Substitutions in an antibody Fv designed against a hemerythrin-like protein

The target is a hemerythrin-like metal-binding protein from Pseudodesulfovibrio.

Target sequence: MGLIDWDETMSVGVEEIDIQHRQLILLVNESYEALQRHDEDKIPALLEKMKEYAAVHFETEESYMKRNNYPGLEAHKLKHVRFKKDVEEFQQKKYEKTNLSKLFVYLSRWLTRHIMDEDKRYTVYMRSKA

Starting Fv, numbered sequentially along each chain: VH: EVQLVESGGGLVQPGGSLRLSCAASGFTFSRYTMHWVRQATGKGLEWVSGIFPLGITFYPDSVKGRFTISRENAKNSLYLQMNSLRAGDTAVYYCARDEADPDLPGIIMDVWGQGTTVTVSS VL: DIQMTQSPSTLSASVGDRVTITCRASQSIDDELAWYQQKPGKAPKLLIYKASTLQSGVPSRFSGSGSGTEFTLTISSLQPDDFATYYCKQDLLPLTFGQGTKVEIK

All structures and effects described here come from computation rather than experiment.

Against the starting design, the VH S30→G + F52→Q + D98→R mutant loses heavily on predicted affinity and has no reliable docked structure. Originally, VH S30 grazes target T112 and M116, VH F52 rests on target V105 and S108, and VH D98 forms a salt bridge with target R109. Placing arginine opposite arginine and giving up a hydrophobic ring are both plausible causes, but their effects cannot be separated.

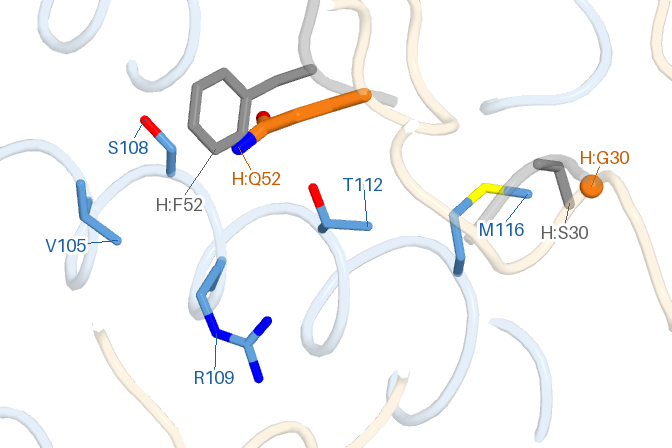
VH F52→Q and S30→G near target V105, S108, R109, T112 and M116, with old side chains gray, new ones orange and target residues blue. Only one of the repeated predictions is pictured each time, with dashes for its possible hydrogen bonds; the text counts only contacts that most of the models share.

VH E99→W, in CDR-H3, renders the binder neither more nor less potent in the model. Both residues hydrogen-bond to target R109 through their backbone, which probably explains why the side chain matters little. A backbone bond from VH D101 to the same arginine disappears, and the starting design remains the current lead.

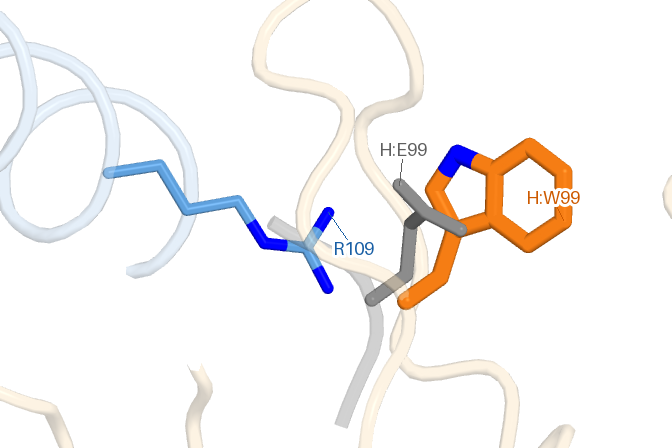
VH E99→W beside target R109.

The predicted effect of VH P102→Y on binding, judged against the current lead, is neutral. Tyrosine lies against target R109 and R113 as proline does, so the larger ring appears to add little. The VH D101 bond to target R109 is again lost, and proline is kept.

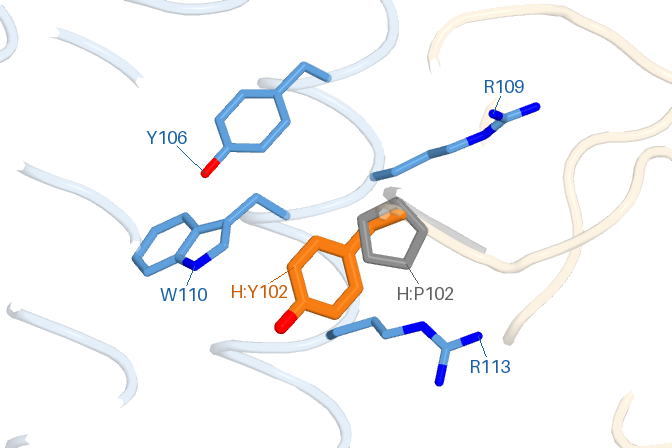
VH P102→Y with target Y106, R109, W110 and R113.

Scoring VH I56→G suggests better binding to the target. This CDR-H2 isoleucine contacts target V28 and N29, whereas glycine makes a backbone-to-backbone hydrogen bond with target L3 in the N-terminal loop. VH L54 gains a similar bond with target D5 and contact with I4, while VH F52 now meets target L3. In exchange, VH L54 leaves target I25 and L111, and VH F58 loses its packing on target Y32. Removing the side chain seems to let the two backbones pair, and this mutant becomes the current lead.

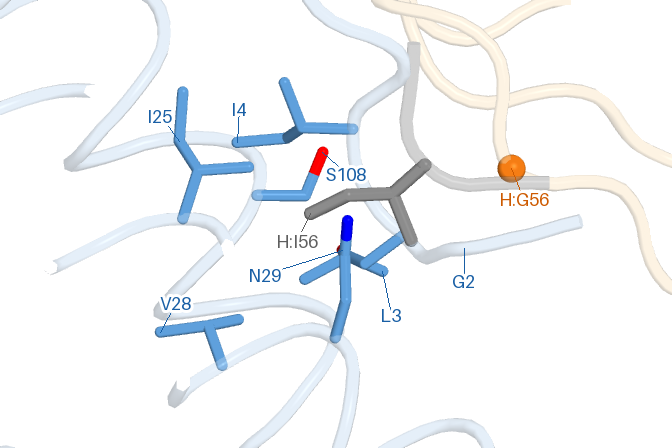
VH I56→G with target G2, L3, I4, I25, V28 and N29.

The VL L93→G mutant should bind far less avidly than the current lead, and the model cannot place it with confidence. This CDR-L3 leucine hydrogen-bonds to target S101 through its backbone. Glycine could in principle do the same, so the loss may reflect a floppier loop or missing hydrophobic bulk.

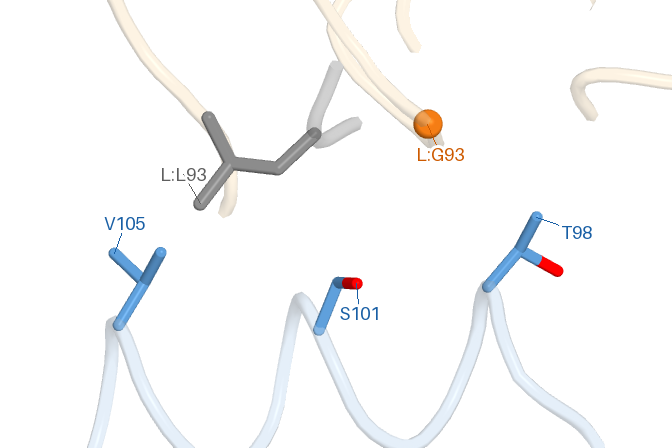
VL L93→G near target T98, S101 and V105.

Against the current lead, the VH F52→I + D101→E + P105→L mutant loses heavily on computed affinity and yields no dependable complex. In the lead, VH F52 nestles among target L3, Y32, V105 and S108. VH D101 only brushes target R109 and R113, and VH P105 brushes R109. Losing the well-packed ring is a natural suspect, but replacing proline could also reshape CDR-H3, and no substitution is isolated.

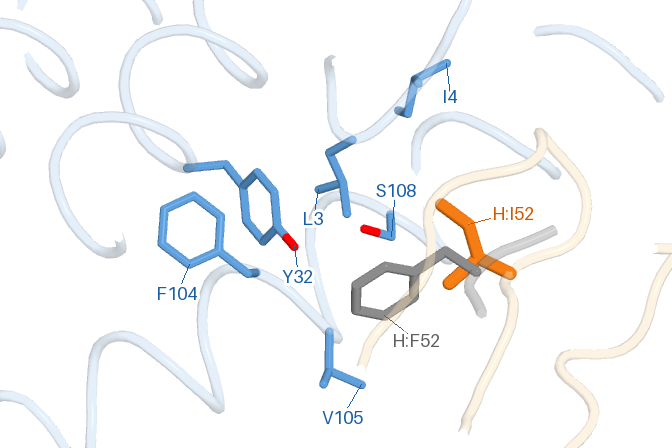
VH F52→I among target L3, I4, Y32, F104, V105 and S108.

VH T57→Y is predicted to render the binder less potent. Threonine makes a backbone hydrogen bond to target Y32, while tyrosine lacks this bond and leans on target M1. Contact with a probably mobile chain end appears to be poor compensation.

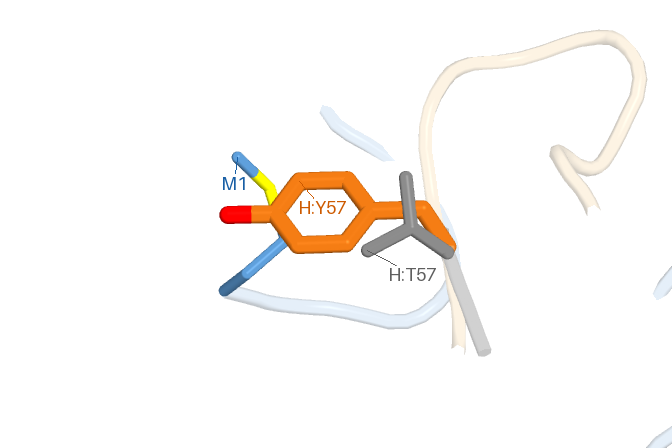
VH T57→Y beside target M1.

The modelled effect of VH F58→L on binding, judged against the current lead, is a reduction. Both side chains make only glancing contact with target Y32, so the contacts do not explain the difference.

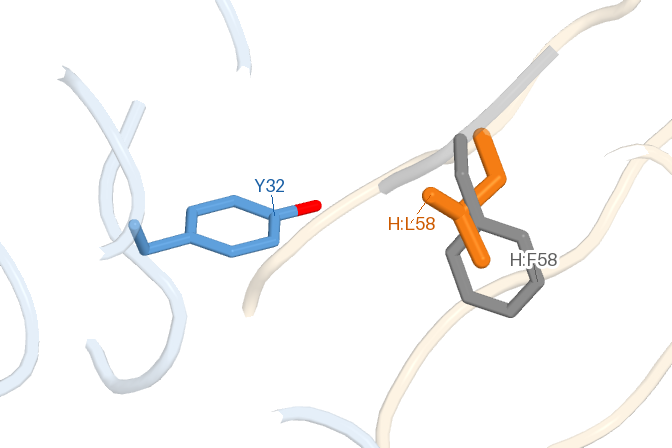
VH F58→L beside target Y32.

Scoring VH F58→K suggests much poorer binding, with no trustworthy arrangement of the complex. The light contact between phenylalanine and target Y32 seems too small to account for this. The ring may help support the antibody's own loops, a role that a flexible, charged lysine would fill badly.

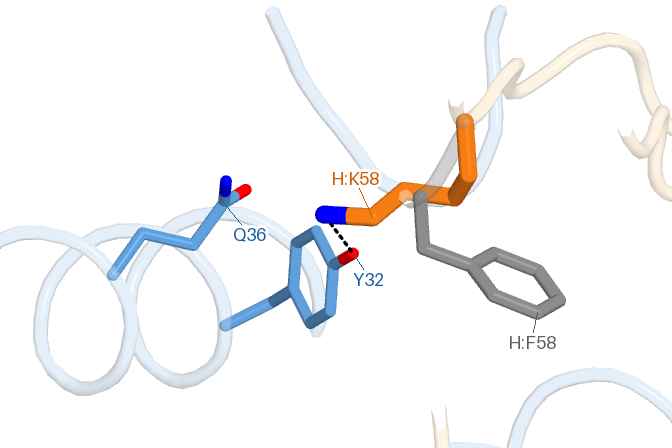
VH F58→K near target Y32 and Q36.

The VL L93→I mutant is expected to bind more avidly than the current lead, and it replaces that design. The backbone hydrogen bond to target S101 persists, and no change in contacts clearly explains the gain. Branching close to the backbone may steady the loop, which would also fit the poor result with glycine.

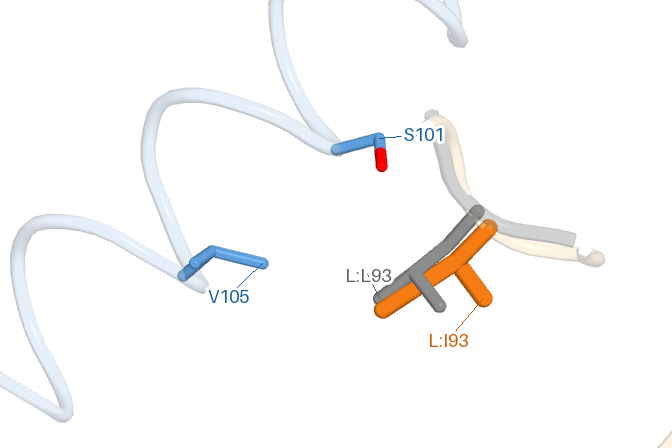
VL L93→I with target S101 and V105.

Against the current lead, the VH P102→E + VL L92→F + VL L95→P mutant wins on predicted affinity, and all three substitutions are carried forward. In the lead, VH P102 contacts target Y106, R109, W110 and R113. Glutamate keeps the contacts with the two aromatic residues and forms a salt bridge with R113. VL F92 retains leucine's contacts with target T98 and K102 and adds S101, while VL position 95 has no persistent target contact with either residue.

Nearby, VH P105 settles against target K102 and Y106. However, VH I107 leaves target V105, VL D30 loses its salt bridge with target K102, and VL K50 comes close to that like-charged lysine. The new charge pair and broader aromatic contact may outweigh these costs, though no single substitution can be credited.

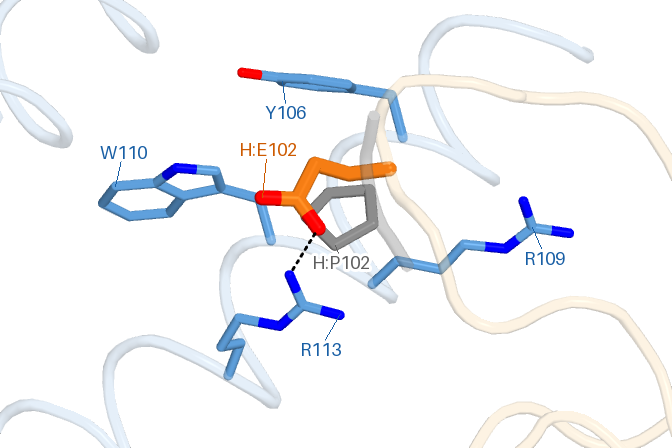
VH P102→E with target Y106, R109, W110 and R113.

VH T57→Y, now made on this new lead, renders the binder less potent in the model. Tyrosine again trades the backbone bond to target Y32 for contact with target M1. The same result in two backgrounds suggests that the smaller threonine better positions this part of CDR-H2.

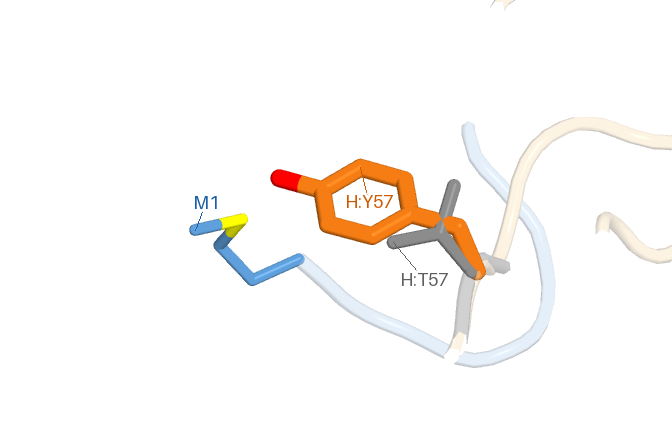
VH T57→Y next to target M1.

The computed effect of VH F58→V on binding, judged against the current lead, is a reduction. Valine skims target Y32 just as phenylalanine does, but VH L54 loses contact with target M116 and VH E99 no longer lies against target R109. These distant changes fit an indirect, supporting role for the ring, which neither leucine, lysine nor valine matches.

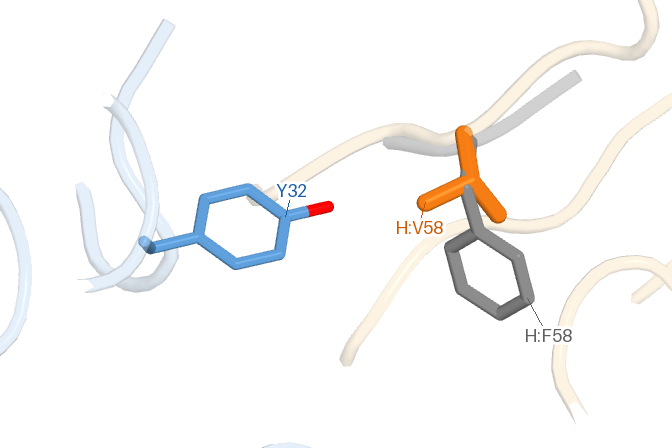
VH F58→V next to target Y32.

Scoring VL F92→S suggests much poorer binding. Phenylalanine spans target T98, S101 and K102, whereas serine reaches only T98. Contacts between VH E99 and target R109 and between VH P105 and target Y106 also vanish, and relieving a like-charge approach of VH D103 to target D86 does not compensate. A large hydrophobic side chain seems important here, although this does not establish that phenylalanine alone improves on leucine.

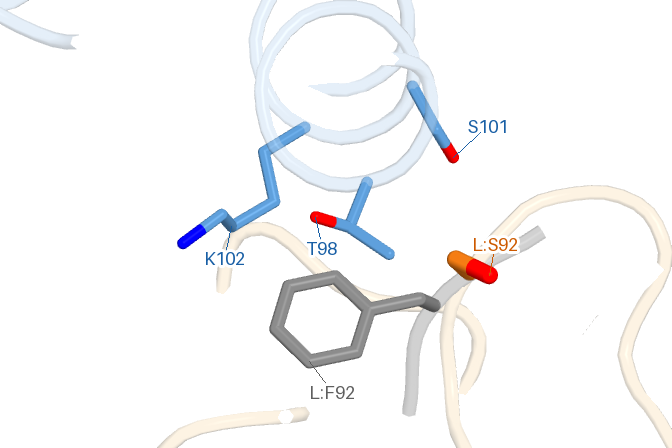
VL F92→S with target T98, S101 and K102.

The VH G56→I mutant, which restores the original residue, should bind far less avidly than the current lead. Isoleucine contacts target I4, V28, N29 and F104, and VH F52, L54 and F58 gain packing on target F104, L111 and Y32, respectively. However, the backbone bonds from VH G56 to target L3 and from VH L54 to target D5 are lost, and VH F52 leaves target L3 and Y32. Backbone pairing thus appears to be worth more than the added hydrophobic contact.

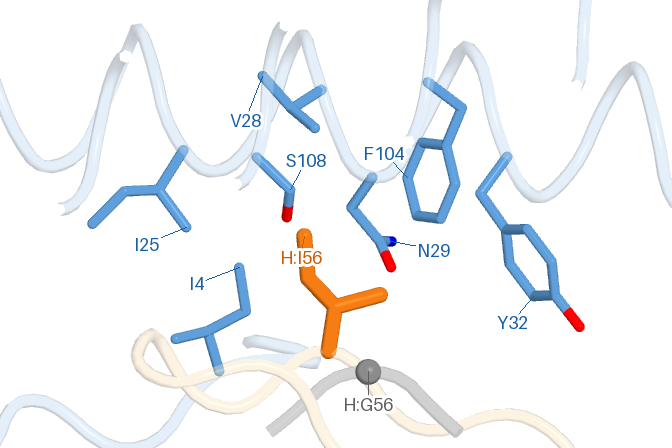
VH G56→I among target I4, I25, V28, N29, Y32 and F104.

The best design overall carries VH I56→G + VH P102→E + VL L92→F + VL L93→I + VL L95→P. It has a confidently modelled interface and is predicted to bind far better than the starting design.

Final Fv: VH: EVQLVESGGGLVQPGGSLRLSCAASGFTFSRYTMHWVRQATGKGLEWVSGIFPLGGTFYPDSVKGRFTISRENAKNSLYLQMNSLRAGDTAVYYCARDEADEDLPGIIMDVWGQGTTVTVSS VL: DIQMTQSPSTLSASVGDRVTITCRASQSIDDELAWYQQKPGKAPKLLIYKASTLQSGVPSRFSGSGSGTEFTLTISSLQPDDFATYYCKQDFIPPTFGQGTKVEIK

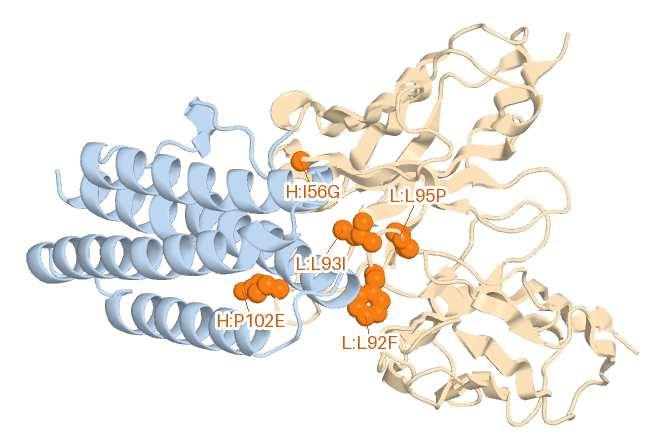
The whole final complex, with the target pale blue, the binder pale orange and side chains that differ from the start as orange spheres.

For this target, the predictions favor a CDR-H2 that pairs its backbone with the N-terminal loop at L3 and D5, which calls for glycine at VH 56. Around it, they favor threonine at VH 57 and phenylalanine at VH 58. Hydrophobic VH F52 and L54 cover the neighboring target surface, though neither is tested alone.

On the target's basic helical face, the favored design uses acidic side chains, with VH D98 facing R109, VH E102 facing R113 and VH D103 facing R82. Several CDR-H3 backbone groups also hold target R109, and VH 99 tolerates a very different side chain. Further salt bridges join VH R31 to target D117 and VL E32 to target K102. In CDR-L3, the predictions favor a large hydrophobic residue at VL 92 over target T98, S101 and K102, and isoleucine at VL 93, which in the final model bonds to target S101 and touches V105.

The predictions argue against isoleucine at VH 56, tyrosine at VH 57, aliphatic residues or lysine at VH 58, serine at VL 92 and glycine at VL 93. Replacing VH F52 or reversing the charge at VH 98 also looks risky, although that evidence comes only from combined substitutions.